Side-chain substitutions in a minibinder against a bacterial DUF488 protein

The starting design is a 68-residue minibinder that lays two helices against a bacterial DUF488 domain-containing protein. All structures and binding effects described here are predicted rather than measured, and may be mistaken.

Target sequence: MINLFNIGFTQKTAEEFFGILRNNKIDCLVDVRLNPNGQLSRFAFEKDLPYFLDKLADGCKYVHRVDFAPKKELLKEVRTKGSAMSKDYKLFEKAFKQQLERESKIENFVEQFNKYHNVVLLCSEPTTEKCHRRVISEVLLNKFSSAIKFGGNL

Starting design: DPTAGMTPAERTRFERAELLKGFRGLMREADKEIAETGSEAYRAFLREVKRVIRAWYRRSLREIDEAN

Modelled complex:
């Protein structure tokens, strides 16, 4: 049984971020960002984050699932001022859910991560209301209800 | 983009400030773990981790300066 969590690093200090991961005994962090080296929080860059997870979060593993990130074109549309998706985030959610179901390798998630107990989905946003990681977690929980339970938003 | 419209000098200053916040947070987490453990071996391990965090900080400063 996988406990699935969500976390973001925006509006958290590094102390808060790594402390939360350690205190919740997170075994593996699954990075669902399209561009994992472009944010201002440099401790979360893909090139450095695995080291910090290992040393400051009790050996927490790092895996990047870029196929769980919105495609570049979809991300650009939702970020374009005046577009239909920028005005109504549910249009983005529908399109992204279609991407996950058609193009992402959702079926292998349990096989890849069933060796971990506590797994967290990472992106930058502080909350899940307008974040693609929420759509991912909802799809996974619905599809794999016998193998995955919701651990919480951290 | 919080850096939109900044000059290169302004972007460098802003990015360095954000890096310093991250560095201090990493150091505080390591110090918290040092204070919590009763193991001198684990404290020595964490002191080495702090040395790596400092090296990462210095390297990151250079990367910011070179990019801008």
């Amino acid at each position: 049984m996988i406990n699935l969590f969500n976390i973001g690093f925006t509006q958290k200090t590094a102390e808060e971020f790594f402390g939360i991961l350690r205190n919740n005994k997170i075994d593996c962090l699954v990075d669902v960002r399209l561009n994992p080296n472009g944010q201002l929080s440099r401790f979360a860059f893909e090139k450095d984050l695995p080291y910090f997870l290992d040393k400051l979060a009790d050996g927490c593993k790092y895996v990047h699932r870029v196929d769980f990130a919105p495609k570049k074109e979809l991300l650009k549309e939702v970020r374009t001022k005046g577009s239909a998706m920028s005005k109504d985030y549910k249009l983005f959610e529908k399109a992204f859910k279609q991407q996950l179901e058609r193009e992402s390798k959702i079926e292998n998630f349990v096989e890849q991560f069933n060796k971990y107990h506590n797994v967290v989905l990472l992106c930058s946003e502080p909350t899940t209301e307008k974040c693609h990681r929420r759509v991912i977690s909802e799809v996974l929980l619905n599809k794999f209800s016998s193998a995955i339970k919701f651990g919480g938003n951290l | 983009d919080p850096t939109a419209g900044m000059t290169p000098a302004e972007r460098t200053r802003f990015e360095r400030a954000e890096l310093l916040k991250g560095f201090r947070g990493l150091m505080r987490e390591a110090d918290k773990e040092i204070a919590e453990t009763g193991s001198e071996a684990y404290r020595a391990f964490l002191r080495e981790v702090k040395r790596v965090i400092r090296a990462w900080y210095r390297r990151s400063l250079r990367e910011i300066d070179e990019a801008n």

At the centre of the interface, Leu26 on the binder's first helix and Trp56 on its second share a hydrophobic patch around target Phe43 and Phe52. Binder Gly25 makes a backbone hydrogen bond with target Glu15. Salt bridges flank this centre: binder Glu29, Glu33 and Glu36 pair with target Arg22, while binder Glu63 pairs with target Arg42 and Lys47. Along the second helix, Phe45 and Val49 rest on target Lys55, and Val52 on target Tyr51. Each design below is built from, and compared with, the best so far, called the current lead.

(1) W56R, in the binder's second helix, is predicted to destabilize the complex severely. Tryptophan lies against target Arg42, Phe43, Asp48 and Phe52 and hydrogen-bonds to Asp48, whereas the arginine design cannot be placed reliably. Arginine could in principle pair with the aspartate, but it probably cannot replace a broad ring against two phenylalanines, and it would bring positive charge near Arg42.

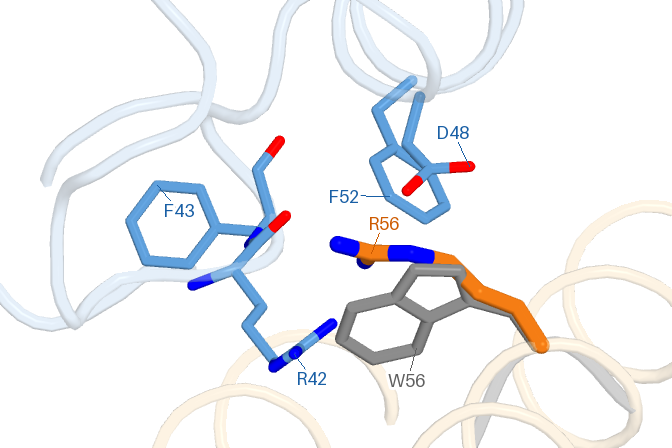
W56R laid onto the earlier pose, with the old side chain in gray, the new one in orange, and target Arg42, Phe43, Asp48 and Phe52 in blue. Only one of the repeated predictions is pictured each time, with dashes for its possible hydrogen bonds; some don't hold up in repeat predictions, and the text doesn't count them.

(2) V52I scores far below the starting design. Valine, one turn from Trp56 on the second helix, touches target Tyr51; with isoleucine, no dependable binding arrangement emerges. The substitution adds only one carbon and keeps the branch next to the backbone. Extra bulk on such a constrained side chain may fit poorly, although the contacts do not explain so large a loss.

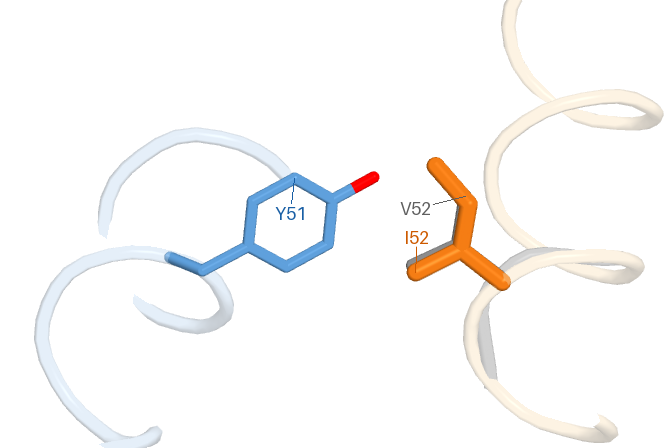
V52I beside target Tyr51.

(3) E33A+E63Y is greatly inferior by the score. Binder Glu33 forms a salt bridge with target Arg22, and binder Glu63 does so with target Arg42 and Lys47. Once both are replaced, the binder's position becomes uncertain. Removing a charge anchor from each helix is a plausible cause, but the two effects cannot be separated.

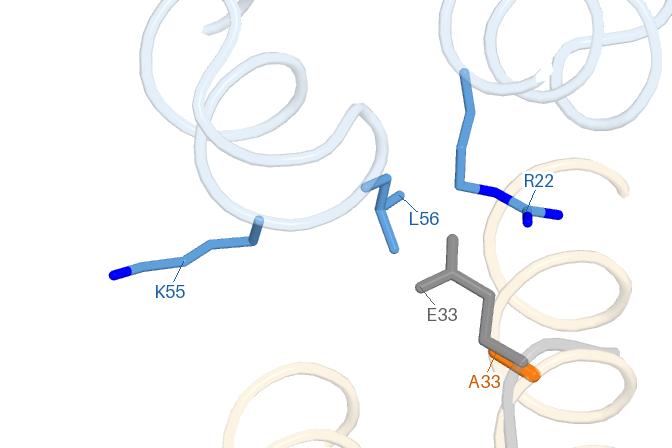
E33A overlaid on the earlier pose, with target Arg22, Lys55 and Leu56.

(4) E36D+I64E scores far below the starting design, which remains the current lead. Originally, binder Glu36 pairs with target Arg22 and binder Ile64 leans on target Arg42; the new design has no trustworthy placement. Aspartate keeps the charge but may lack the reach, while glutamate gives up nonpolar surface that can cover an arginine's carbon chain. Either could be responsible.

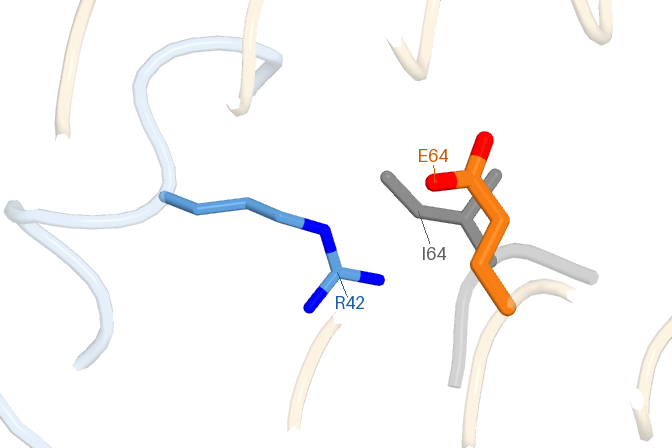
I64E superimposed on the earlier pose, next to target Arg42.

(5) V52N is predicted to stabilize the complex greatly, and this design becomes the current lead. Valine offers target Tyr51 only nonpolar contact, whereas asparagine both rests against it and forms a hydrogen bond. Tyrosine, with its ring and hydroxyl group, suits such a partner. The gain may come from the new bond, from removing valine's branch at the beta carbon, or from both.

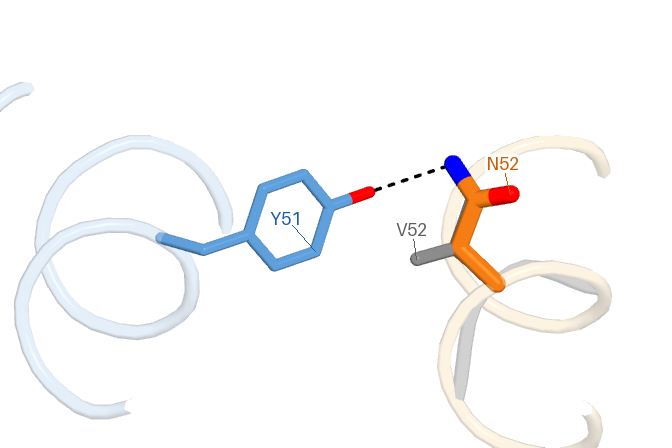
V52N with target Tyr51.

(6) With E29N, the design scores far below the current lead. On the first helix, Glu29 lies against target Glu15, Phe18 and Leu56 and forms a salt bridge with target Arg22. The shorter, neutral asparagine only grazes these residues, and binder Glu36 also loses its bridge to Arg22. Glutamate's reach and charge apparently outweigh the cost of sitting near the similarly charged Glu15.

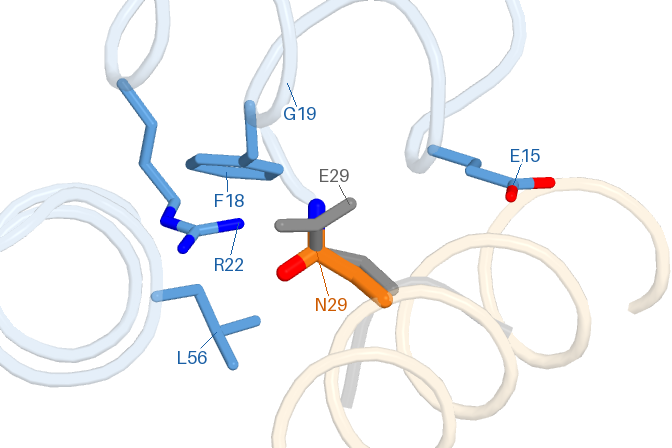
E29N among target Glu15, Phe18, Gly19, Arg22 and Leu56.

(7) G25L is predicted to destabilize the complex strongly. At Gly25, the binder's first helix comes close enough to hydrogen-bond to the backbone of target Glu15. With leucine, no reliable docking is found. The likely reason is steric, since two backbones this close leave little room for a large side chain.

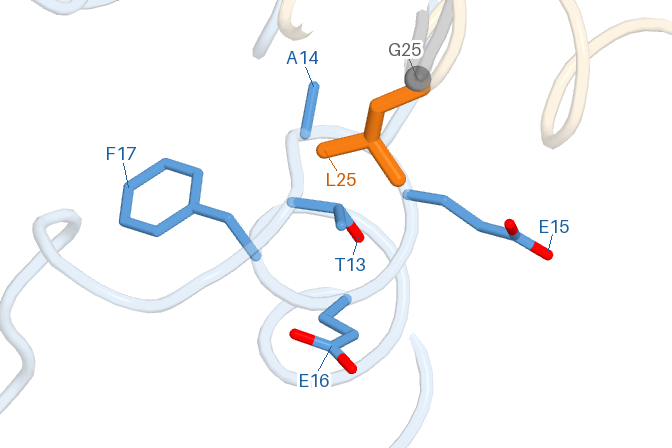
G25L laid onto the earlier pose, with target Thr13, Ala14, Glu15, Glu16 and Phe17.

(8) E29L+N52L is far inferior by the score. Binder Leu29 still touches target Phe18 and Leu56 but cannot form the salt bridge to Arg22, and binder Leu52 meets target Tyr51 without a hydrogen bond. The backbone bond of binder Gly25 also disappears, as does contact between binder Leu26 and target Phe43. Nonpolar contact seems not to compensate, though neither substitution can be blamed alone.

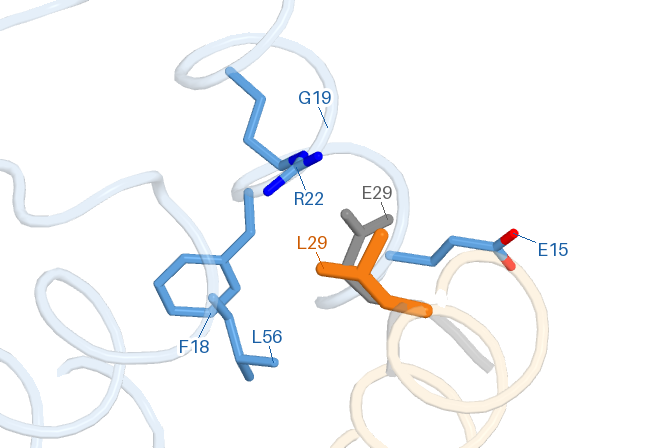
E29L facing target Glu15, Phe18, Gly19, Arg22 and Leu56.

(9) L26F+E63D scores far below the current lead. Binder Leu26 nestles among target Ala14, Phe18, Phe43 and Phe52, and binder Glu63 reaches target Arg42 and Lys47. After the substitutions, the binding mode is unresolved. A rigid ring may crowd the hydrophobic patch, or the shorter acid may fall short of its partners; this design does not distinguish the two.

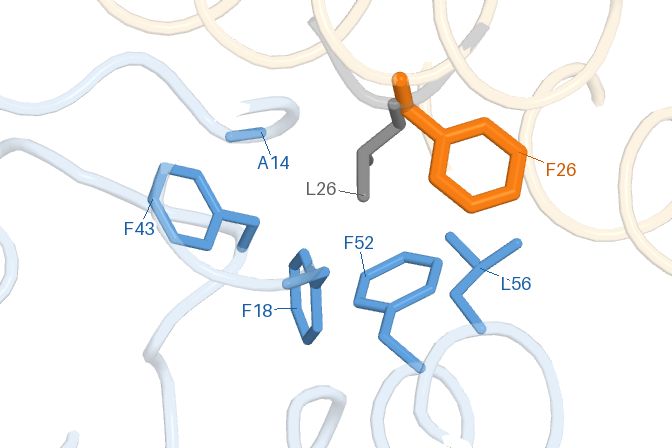
L26F overlaid on the earlier pose, with target Ala14, Phe18, Phe43, Phe52 and Leu56.

(10) N52E scores about level with the current lead, so Asn52 stays in the binder. Glutamate preserves both the contact and the hydrogen bond with target Tyr51. This position evidently tolerates extra length and a negative charge. Like asparagine, glutamate is polar and unbranched at the beta carbon, so either property could account for its advantage over valine.

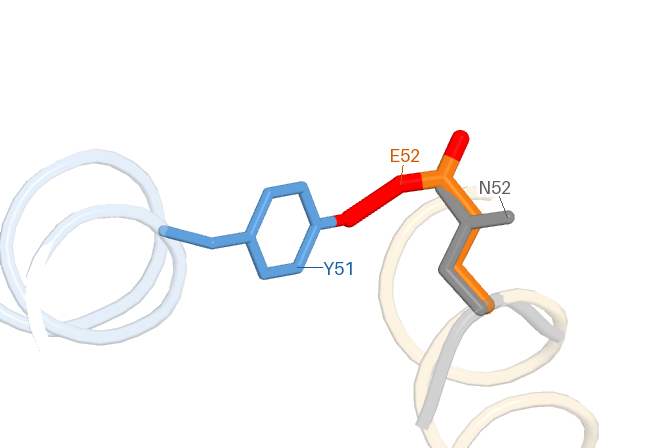
N52E next to target Tyr51.

(11) G25A is predicted to destabilize the complex sharply. Glycine sits against the backbone of target Glu15, and with alanine the binder can no longer be placed with confidence. Alanine normally favors a helix, so the loss more plausibly reflects crowding at the interface. Taken with G25L, it suggests that even a methyl group is too much here.

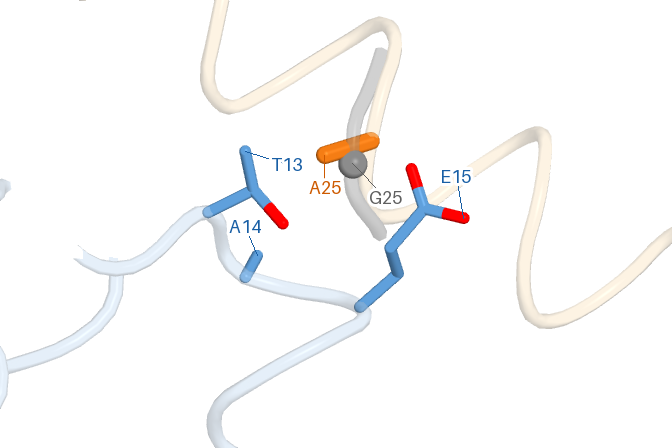
G25A near target Thr13, Ala14 and Glu15.

(12) D1S+E18Y is superior by the score, and both substitutions pass into the current lead. Binder Glu18, on the first helix, only brushes target Leu40, whereas tyrosine settles against both Leu40 and Ser41 in that target loop. Neither aspartate nor serine at the binder's N-terminus makes a lasting contact. The ring's added coverage is the likelier source of the gain, although it is not tested alone.

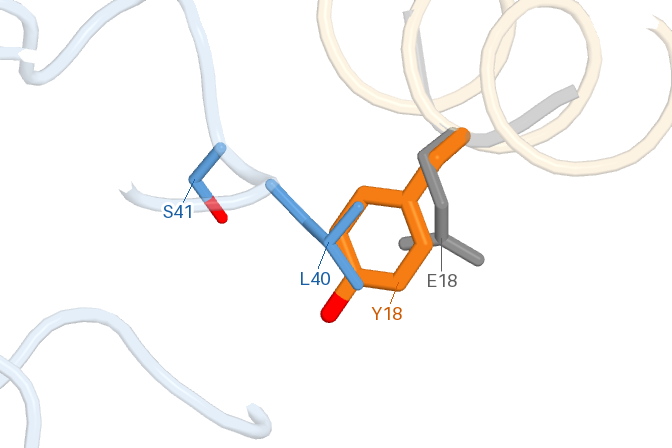
E18Y with target Leu40 and Ser41.

(13) L26W+E33Q scores far below the current lead. Binder Trp26 keeps leucine's partners and also reaches target Leu56, but binder Gln33 loses glutamate's hold on target Arg22 and Leu56. Elsewhere on the first helix, Tyr18 leaves target Ser41, Gly25 loses its backbone bond, and Arg28 no longer lies against target Glu15. The bulky ring may wedge the helix outward, though the contacts lost at position 33 could matter as much.

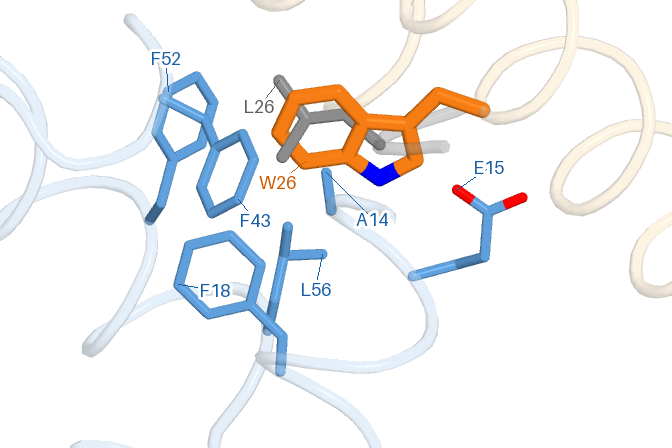
L26W among target Ala14, Glu15, Phe18, Phe43, Phe52 and Leu56.

(14) V49M is greatly inferior by the score. On the second helix, valine touches target Lys55, while methionine also reaches target Tyr51 and Leu56. Binder Lys32 gains a salt bridge to target Glu15, and binder Ser60 meets target Arg42. However, binder Gly25 loses its backbone bond, and binder Glu29 no longer rests on target Glu15 and Phe18. The longer side chain may shift the first helix, costing more than the new contacts return.

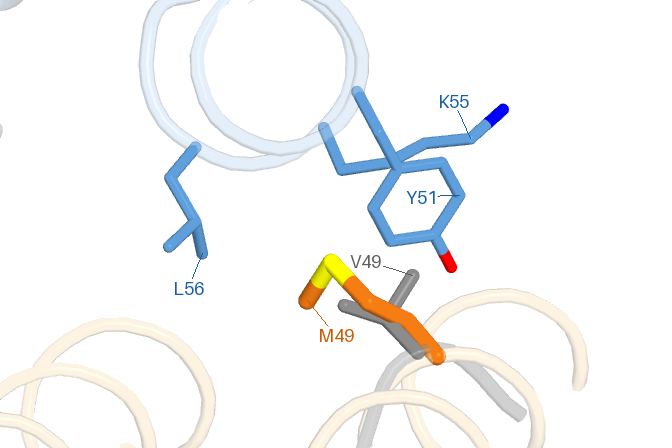
V49M beside target Tyr51, Lys55 and Leu56.

(15) E33M is predicted to stabilize the complex and is carried into the current lead. Methionine keeps contact with target Arg22 and Leu56 while giving up the salt bridge, and binder Glu29 loses contact with target Phe18 and Leu56. Since binder Glu29 and Glu36 still pair with Arg22, another acid may be redundant. A long nonpolar chain probably better suits the leucine and the arginine's carbon stem.

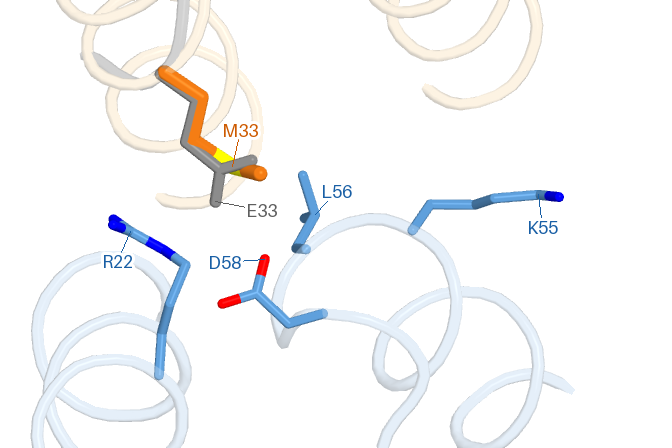
E33M with target Arg22, Lys55, Leu56 and Asp58.

(16) F14R+Y18D leaves the score essentially unchanged and is not retained. Both new first-helix residues still touch target Leu40, and aspartate trades tyrosine's packing on target Ser41 for a hydrogen bond to its backbone. Binder Ser1 and Thr3 also gain hydrogen bonds to target Gln39. These polar contacts may offset the loss of two rings, suggesting that this loop can be engaged in more than one way.

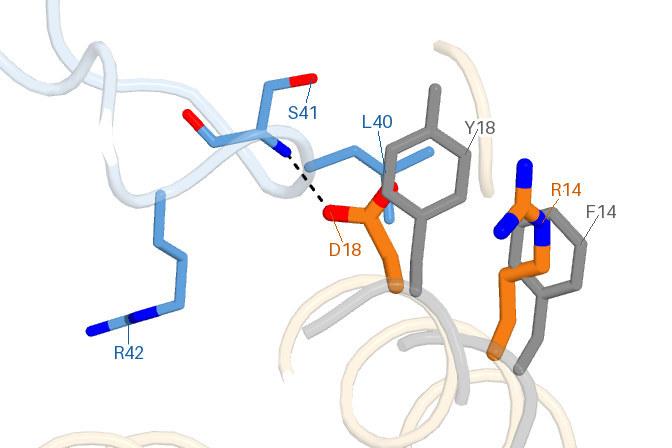
F14R+Y18D alongside target Leu40, Ser41 and Arg42.

(17) F45Q+N52M scores on a par with the current lead, which is kept. Binder Gln45 loses phenylalanine's contact with target Lys55, binder Met52 touches target Tyr51 without a hydrogen bond, and binder Arg59 gains a salt bridge to target Asp48. Unless these effects offset one another, the bond to Tyr51 is dispensable. Avoiding a beta branch would explain why asparagine, glutamate and methionine all serve at position 52.

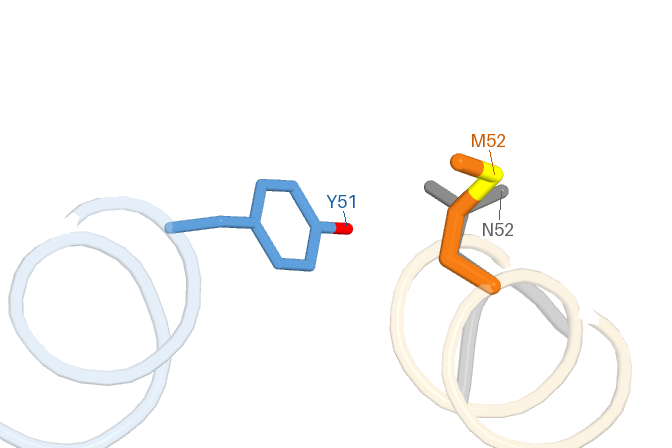
N52M against target Tyr51.

The best design overall is D1S+E18Y+E33M+V52N, which scores far above the starting design and has a confidently predicted interface.

Final design: SPTAGMTPAERTRFERAYLLKGFRGLMREADKMIAETGSEAYRAFLREVKRNIRAWYRRSLREIDEAN

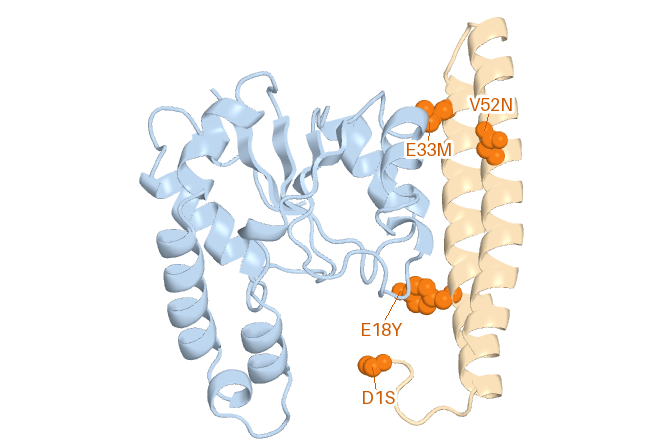
The final complex, with the target in pale blue, the binder in pale orange, and side chains that differ from the start as orange spheres.

The predictions favor a binder that fits the hydrophobic patch around target Phe43 and Phe52 closely, with leucine at binder position 26 and tryptophan at 56. They also favor glycine at 25, even though its backbone hydrogen bond is not evident in the final model, and a compact valine at 49. Added bulk at 25 or 49 and arginine at 56 are best avoided. Aromatic residues at 26 are also suspect, though tested only alongside other substitutions.

Around this centre, the predictions favor glutamate at binder position 29, facing target Arg22, with methionine beside it at 33. Keeping the glutamates at 36 and 63 and the isoleucine at 64 is prudent, although that evidence comes from paired substitutions. Opposite target Tyr51, binder position 52 does well with asparagine or glutamate, and apparently methionine, but poorly with beta-branched valine or isoleucine. The target loop at Leu40 and Ser41 appears more permissive, accepting either aromatic rings or an arginine and an aspartate at binder positions 14 and 18. Throughout, new contacts seem worth little if they unseat the first helix.